The target was a rhodanese domain-containing protein from Alphaproteobacteria, possibly one domain of a longer chain. The binding site lay mainly on a long loop rich in hydrophobic residues, with a helix carrying acidic side chains nearby. The binder was a nanobody of 119 residues, numbered sequentially along its chain rather than by an antibody scheme. All structures and changes in binding described here were computed, not measured.

Target sequence: MYRLPLAAAAAVFLIAAAPADSPVGVQEPDGYWQGALHGYTPPTLKGATVVDAATLAKLVAERKPVLLDVSDLDRKPAGLPPGGLWFPVHRNIPGSTWLPGSGDGDLDASAQATLKARVAELTSGDLDRPVVTYCHPDCWGSWNLGKRLVGLGYRQVHWFPQGIDGWQEGHDTTGSRPDKQWAARPSATAGQ

Starting nanobody: QVKLQESGGGLVQPGGSLRLSCASSVPLSKLLTMGWYRQAPGKQRELVAGILRDGSTKYADSVKGRFTISRDDAKNTVFLQMNSLTTEDTAVYYCNALRYLRGPTKGYWGQGTQVTVSS

Folding the sequences together gives this model.
């Protein structure tokens, strides 16, 4: 007659160290990815269509999708003094809305509400409007945002894992600034 | 990786001139910015002059009208012409370049060149 062992809850130590990179062959997590956002992703995203640059170019030309750039803000290099020459320029796919940090796995409730409202505005509330998420190769941020949009009921979510790096090999880019509504959310200044 | 090599520092009397050079191991077109910074003893490093990819320039107020930054893309070199030098210009002068490939922008520094303005 076997007694079931009592599962001891392991104490979770919160360490401020950088999260570990995801390994080659990582499978889709059940929820959002909570590890380092730079790392190998699965080749799939359940509920979304995975696209390459050629397919994305056709989609842009034919369907005018909502393009969501999930790339993080650049950071000022260590060692530049106050008043130093720091004018970062971000480039992305023309017509994109740039939402830095929108791909975080632990997006707080206020940021989630802002994201939902902003995407609803960009799509005019049409859940059949094609929506594309991207950042860079080996970037969990665009995977997480794609999963979130599937969960919000968008029926034509496209994930572009090659990101801006793949796009710019054969297509034009433009200078871009963070979306003003997204940047003005209650957590924006704390995240800078 | 970007390597920067400064030259042209030295000892000069007040009112004199020096020209600093900074040679880059990569074409200047691959850099976001290049600039000259200086650090006097006991002080923080400060911007002197900078030049962007589009050729636009920035100067500290204390050097405006006396110093001129320029670039020669064929030689991968940035210059700082320093005229009407004063003892307050005495410092180690550092060349800096910023480069972006895909990660965070990286800053690269030269070893520095001493400029001493003394009678």
């Amino acid at each position: 007659m076997y007694r079931l062992p009592l599962a001891a809850a392991a104490a979770v130590f919160l360490i401020a160290a950088a999260p570990a990179d995801s390994p080659v062959g990582v499978q889709e997590p059940d929820g959002y990815w909570q590890g380092a956002l730079h790392g190998y992703t699965p080749p799939t995203l359940k509920g979304a269509t995975v696209v390459d640059a050629a397919t994305l170019a056709k989609l842009v030309a034919e369907r005018k999708p909502v393009l969501l750039d999930v790339s993080d803000l650049d950071r000022k290099p260590a060692g530049l003094p106050p008043g130093g020459l720091w004018f970062p320029v971000h480039r992305n796919i023309p017509g994109s809305t740039w939402l830095p940090g929108s791909g975080d796995g632990d997006l707080d409730a206020s940021a989630q509400a802002t994201l939902k409202a902003r995407v609803a505005e960009l799509t005019s509330g049409d859940l059949d409007r094609p929506v594309v998420t991207y950042c860079h190769p080996d970037c969990w941020g665009s995977w997480n945002l794609g999963k979130r949009l599937v969960g919000l009921g968008y029926r034509q979510v496209h994930w572009f894992p090659q990101g801006i790096d793949g796009w710019q090999e054969g297509h034009d880019t433009t200078g871009s600034r963070p979306d003003k509504q997204w940047a003005a959310r209650p957590s924006a200044t704390a995240g800078q | 990786q970007v390597k920067l090599q400064e030259s042209g520092g030295g000892l000069v009397q007040p009112g004199g001139s020096l020209r600093l050079s900074c040679a880059s191991s990569v074409p200047l077109s691959k850099l976001l910015t290049m600039g000259w910074y200086r650090q006097a003893p006991g002080k923080q490093r400060e911007l002197v002059a900078g030049i962007l990819r589009d050729g636009s320039t920035k100067y500290a107020d204390s050097v405006k009208g006396r110093f001129t930054i320029s670039r020669d893309d064929a030689k991968n070199t940035v210059f700082l012409q320093m005229n009407s030098l004063t003892t307050e210009d005495t410092a180690v002068y550092y060349c800096n370049a910023l480069r972006y490939l895909r990660g965070p922008t990286k800053g690269y520094w030269g070893q520095g060149t001493q400029v001493t303005v003394s009678s």

In the starting model, the nanobody's framework residue Y37 lay against target L80, P81 and G84 and hydrogen-bonded to the backbone of target L85, while its W109 also touched that leucine at position 80. T33 in CDR1 and K58 in CDR2 met target L85, with K58 also reaching target F87. In CDR3, L98 and T105 rested on target W86, Y100 and T105 engaged target D74, and R102 contacted target P137. This design was the initial running best, and each variant was made from, and compared with, the running best of its time.

The first variant carried K106L in CDR3, and its predicted affinity was much lower. The lysine had only grazed target P77, yet with leucine in its place the nanobody could not be positioned reliably. So light a contact did not explain the loss, although an exposed lysine may have suited the loop better than a hydrophobic residue.

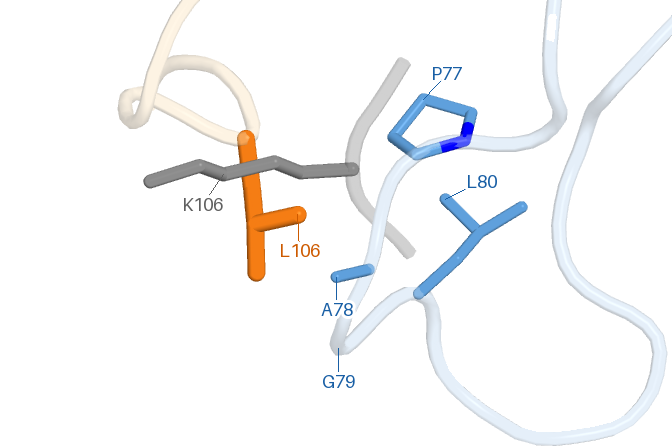
K106L beside target P77, A78, G79 and L80, with the old side chain in gray, the new one in orange and target residues in blue. Dashes in these pictures mark polar contacts in a single prediction; the description keeps to bonds found in a majority of the models.

N96F and L98I, both in CDR3, were together predicted to weaken binding greatly. N96 had been at the fringe of target L80, and L98 had lain against target W86. The variant gave no dependable model of the complex. A bulky ring at 96 or a side chain branched close to the backbone at 98 could have spoiled the fit, but their effects could not be separated.

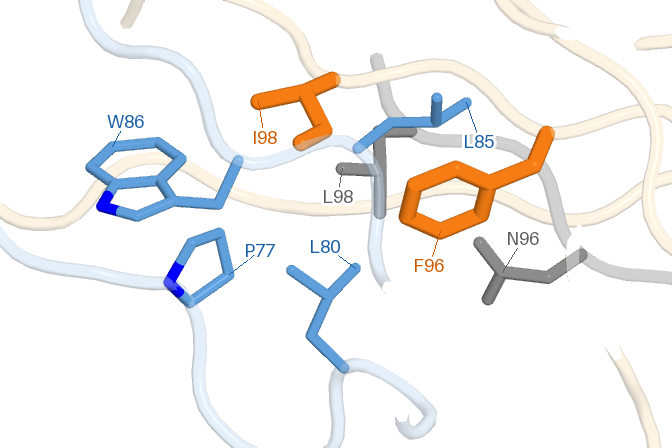
N96F and L98I near target P77, L80, L85 and W86.

The pair L98N and R102S was expected to hurt, and the binding arrangement again became uncertain. Asparagine offered a polar amide where leucine had covered target W86. Serine removed the long side chain of a residue that had touched target P137 and hydrogen-bonded to its backbone. Either change might have been responsible.

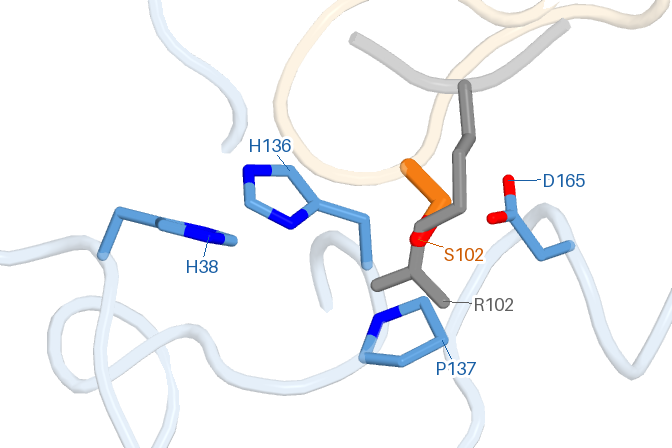
R102S near target H38, H136, P137 and D165.

With K58H in CDR2 and P104F in CDR3, predicted affinity was higher. Histidine lay against target L85 and F87 just as lysine had. Proline had skimmed target D74 and R75, and phenylalanine skimmed only D74. Next door, the backbone of binder G103 gained a hydrogen bond to target H136, perhaps because removing proline let the loop adjust. Neither substitution could be credited alone, and both were carried forward in the new running best.

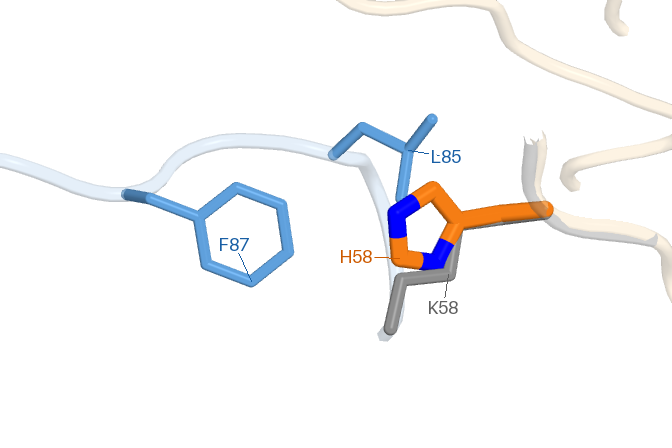
K58H with target L85 and F87, the old binder laid onto the new pose.

R102Q was predicted to weaken binding. In the running best, the arginine touched target P137 and formed a salt bridge with target D138. Glutamine gave up both, instead touching target H38 and bonding through its backbone to target D165. The bond from binder G103 to target H136 disappeared, and binder R53 came close to the likewise positive target R91. The cost may have come from this wider rearrangement as much as from the missing charge.

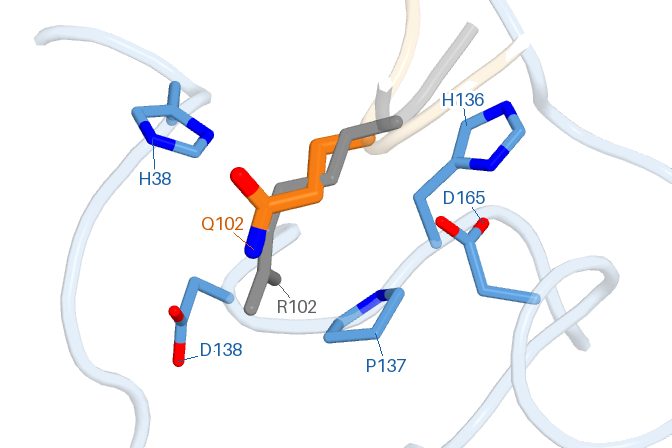
R102Q among target H38, H136, P137, D138 and D165.

Combining R102N with G103D gave a much lower predicted affinity, and no trustworthy placement on the target. The arginine that had paired with target D138 was gone, as was the glycine whose backbone had bonded to target H136. Aspartate at 103 would have restricted the backbone and brought negative charge toward acidic target residues such as D74, a plausible but untested explanation.

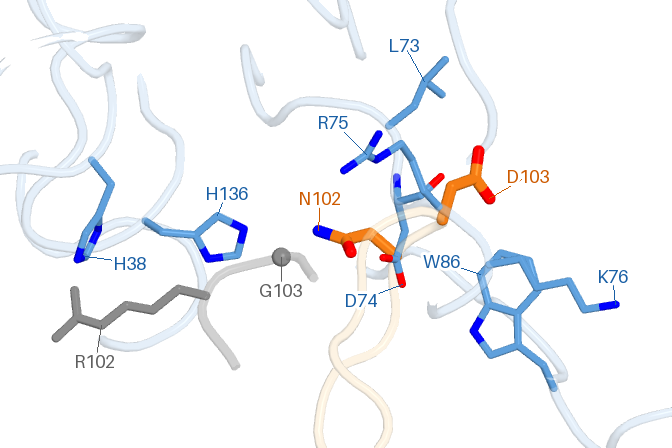
R102N and G103D near target H38, D74, R75, W86 and H136, the variant laid onto the earlier design's pose.

R102E with T105M was expected to hurt severely. The complex could not be modelled with confidence, so only the old contacts offered clues. Glutamate reversed the charge facing target D138. T105 had hydrogen-bonded to target D74 through both backbone and side chain while nestling against target P77 and W86, and methionine was longer and had no hydroxyl. Each change was a reasonable suspect.

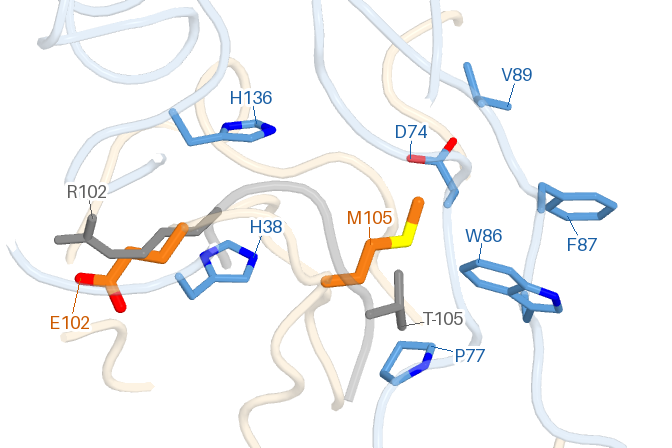
R102E and T105M near target H38, D74, P77, W86 and H136.

G107A, in CDR3, was predicted to strengthen binding. Glycine had hardly reached target P77, whereas the added methyl group sat against the proline ring. Binder T33 also regained its contact with target L85. These gains came despite the loss of the bond from binder G103 to target H136, the loss of binder T105's contact with target P77, and the approach of binder R53 to target R91. Alanine probably filled a small hydrophobic gap and may have steadied the loop. This variant became the running best.

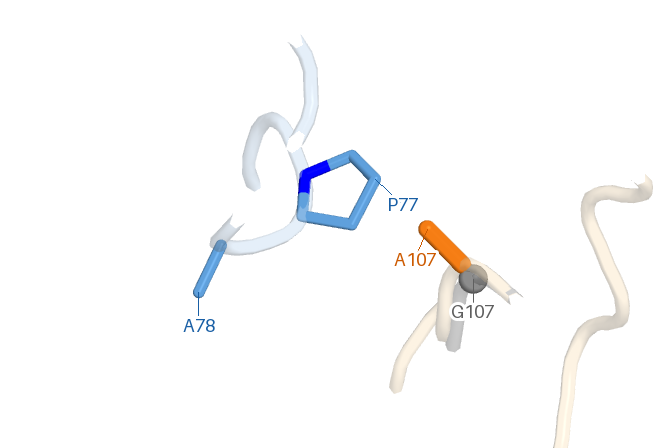
G107A beside target P77 and A78, the old binder laid onto the new pose.

For H58V with Y100E, predicted affinity was lower. Valine still touched target L85 but no longer reached target F87. The tyrosine, which by now lay against target H90 and I164, gave way to a glutamate with no stable contact. A backbone hydrogen bond that binder R102 had been making to target D165 was also lost. Both substitutions reduced packing, and glutamate seemed poorly matched to a spot near acidic target residues, but their shares of the loss were unknown.

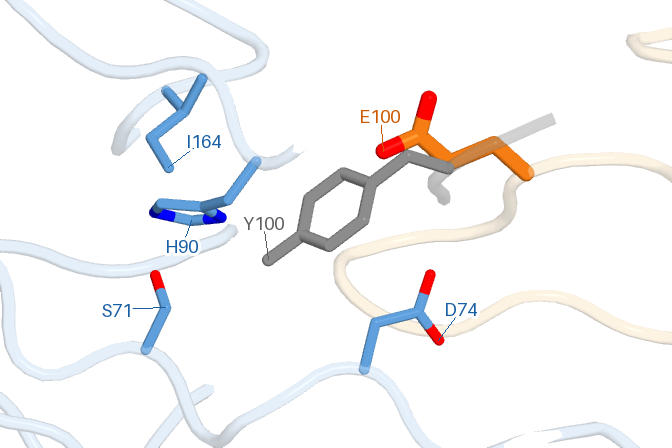
Y100E near target S71, D74, H90 and I164.

H58K, a return to the starting residue, left predicted affinity essentially unchanged, and the running best kept histidine. Both side chains lay against target L85 and F87, so a ring and the aliphatic stem of lysine apparently served equally well. This suggested that the earlier gain from K58H with P104F had owed more to position 104, although the comparison now included A107.

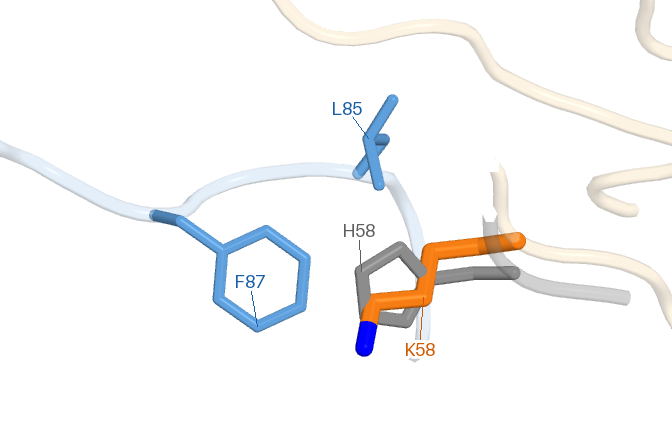
H58K beside target L85 and F87.

G50L in CDR2, together with F104N, was predicted to weaken binding sharply. Locally, both residues gained contacts. Leucine met target L85 and F87, where glycine had only brushed L85, and asparagine hydrogen-bonded to target R75, where phenylalanine had only brushed target D74. Binder L98 and T105 also reached target P77. However, binder T33 lost target L85, and binder Y37 lost both its contact with target G84 and its bond to the target L85 backbone. The leucine may have pushed the target loop off its seat on the framework.

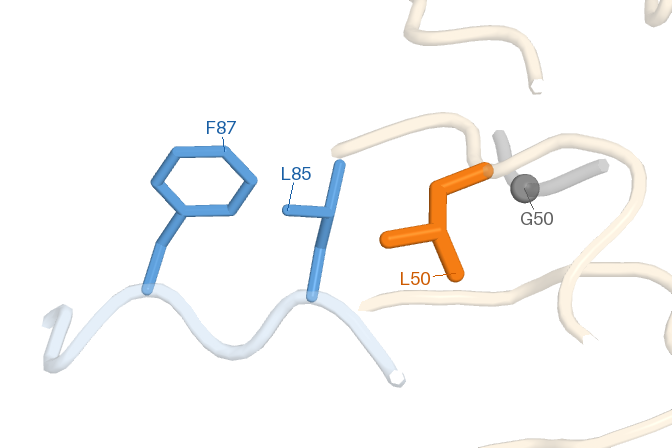
G50L beside target L85 and F87.

R102K with F104W made no appreciable difference to predicted affinity and was not retained. Lysine preserved the arginine's salt bridge to target D138 and its backbone bond to target D165. Tryptophan leaned on target R75, in place of phenylalanine's faint contact with target D74, but the extra contact brought no net benefit to the pair.

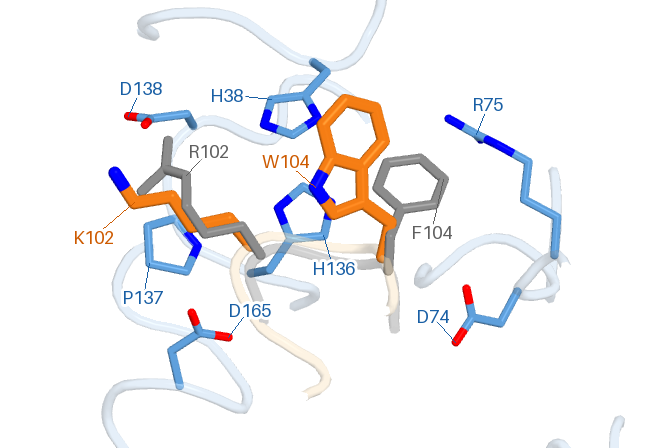
R102K and F104W among target H38, D74, R75, H136, D138 and D165.

G103S was expected to hurt. Glycine had been only marginally in touch with target D74 and H136, and serine made fuller contact with H136. Binder R53 even moved away from target R91. Yet the neighboring binder R102 lost its backbone bond to target D165. The tip of CDR3 may have needed the conformational freedom of glycine, which would also fit the earlier result for the variant containing G103D.

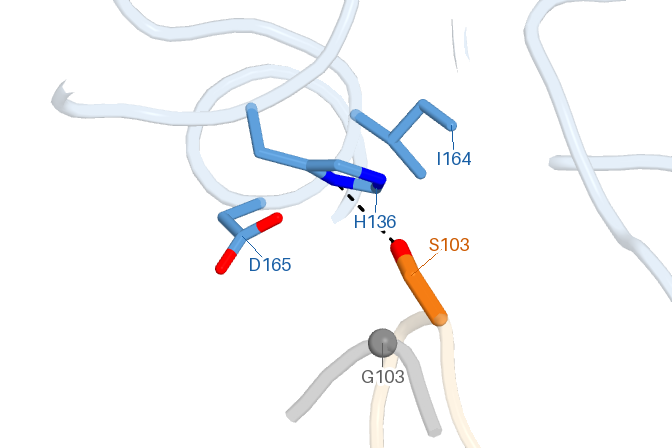
G103S near target H136, I164 and D165, the old binder laid onto the new pose.

With R102N alone, predicted affinity stayed about the same, and arginine remained in the running best. Asparagine lost the salt bridge to target D138 but kept the backbone bond to target D165 and added one to target H38. The salt bridge therefore seemed dispensable in this setting. That cast suspicion on G103D in the earlier pair, though both that pair and R102Q had been made before A107 was present. The contacts did not fully explain why glutamine and asparagine fared differently.

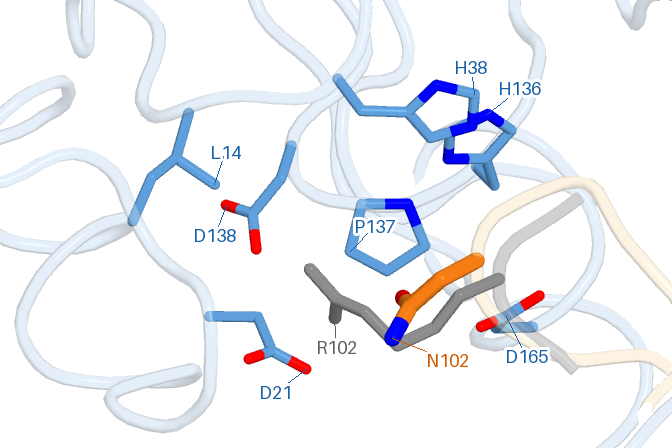
R102N near target H38, H136, P137, D138 and D165.

L32D in CDR1, combined with L98I, lowered predicted affinity steeply. L32 had just grazed target R91, while L98 had lain against target L80 and W86. Although aspartate might in principle have paired with that arginine, no reliable complex emerged. Every variant replacing L98 had now fared worse, which hinted that leucine's shape mattered, but each had also carried a second substitution.

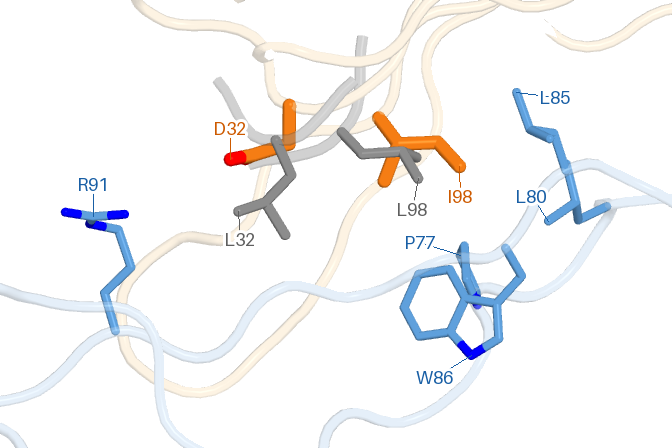
L32D and L98I near target P77, L80, L85, W86 and R91.

R102G with F104R was expected to help. Glycine gave up the salt bridge to target D138 but retained the backbone bond to target D165. Arginine at 104, like the phenylalanine before it, scarcely touched target D74. The new contact was a hydrogen bond from the backbone of binder Y100 to target Q168. A more flexible tip may have let CDR3 settle against the target helix, and the arginine may have suited the acidic surroundings, but neither effect was isolated. Both substitutions entered the running best.

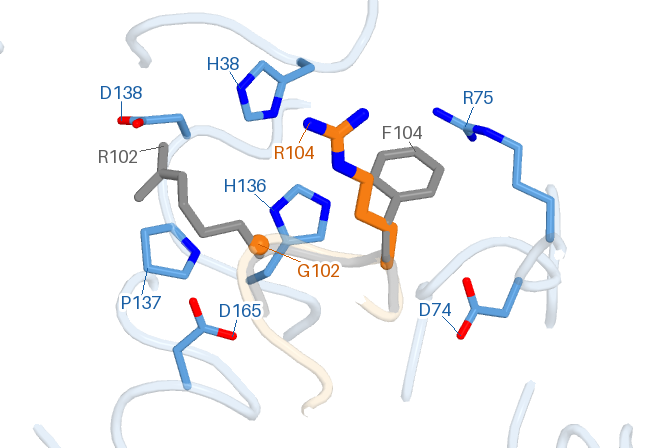
R102G and F104R among target H38, D74, R75, H136, D138 and D165.

For G50I with K106F, predicted affinity was far lower. Despite their bulk, the new residues only skimmed target L85 and P77, respectively, as the old ones had. Binder T105 gained contact with target P77, and binder W109 bonded to the backbone of target G79. Meanwhile binder A107 lost target P77, and binder Y37 again lost its bond to the target L85 backbone. This resembled the disturbance seen with G50L, though K106L had shown that changing 106 could be costly by itself.

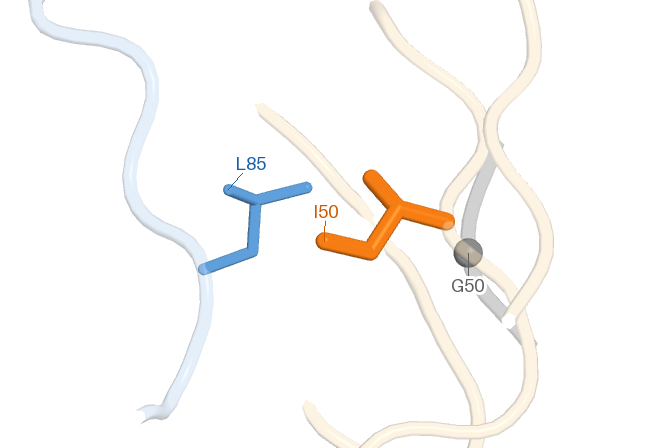
G50I beside target L85.

G50D was predicted to weaken binding greatly. Where glycine had brushed target L85, aspartate found no lasting partner. Binder T105 picked up target P77, but binder L47 lost target L85, and binder Y37 lost target G84 and its bond to the target L85 backbone. That bond had now vanished with leucine, isoleucine and aspartate at 50. The shared problem was probably the presence of a side chain, whatever its chemistry, in space the target loop needed.

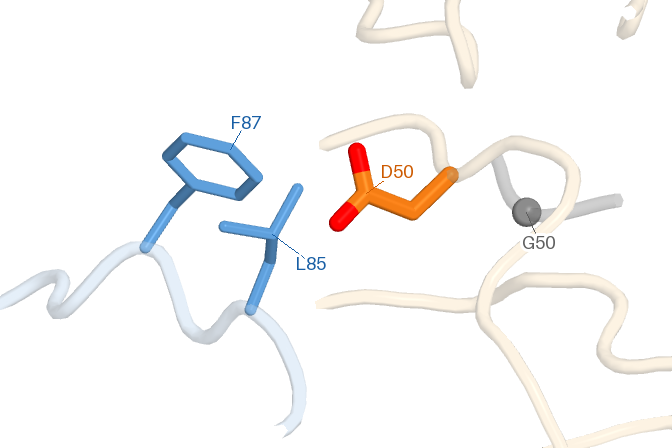
G50D beside target L85 and F87.

The best design overall was the one produced by R102G with F104R. It differed from the start by K58H, R102G, P104R and G107A, had a much higher predicted affinity, and was modelled with a confident interface.

Final nanobody: QVKLQESGGGLVQPGGSLRLSCASSVPLSKLLTMGWYRQAPGKQRELVAGILRDGSTHYADSVKGRFTISRDDAKNTVFLQMNSLTTEDTAVYYCNALRYLGGRTKAYWGQGTQVTVSS

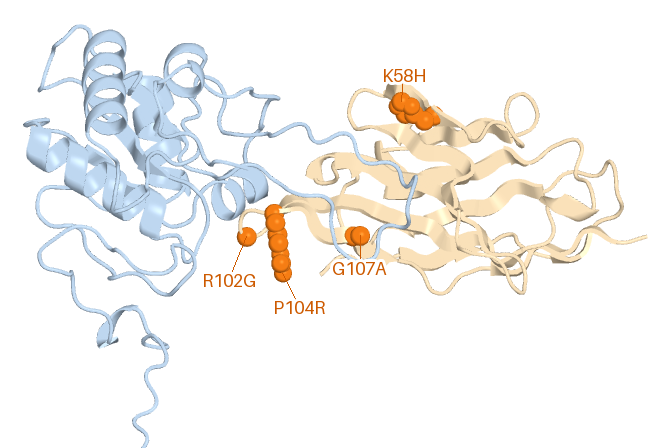
The whole final complex, with the target in pale blue, the binder in pale orange and the side chains that differ from the start as orange spheres.

The predictions favored a binder that cradled the target's hydrophobic loop, from P77 to F87, without crowding it. Binder Y37 and W109 supplied aromatic surfaces for target L80, P81 and G84, and Y37 held the backbone of target L85. Binder T33, L47, L52 and H58 surrounded target L85 and F87, with lysine serving as well as histidine at 58. Glycine at 50 appeared to leave the necessary room. In CDR3, the favored residues were leucine at 98 against target W86, threonine at 105 bonding to target D74, and a small alanine at 107 against target P77.

On the helical side of the site, the preferred design placed binder Y100 against target I164 and binder L101 against target D165, made backbone bonds to target Q168 and D165, and paired binder K30 and R99 with target E169. Glycines at 102 and 103, with arginine at 104, went with the best predicted binding, and no salt bridge to target D138 was required. The predictions argued against side chains at 50 or 103 and hydrophobic replacements for K106. Less firmly, because the evidence came from paired substitutions, they also argued against replacing L98, Y100 or T105 and against adding acidic residues to CDR3. A new local contact did not pay when it came at the expense of the hydrogen bonds to target L85 or D165.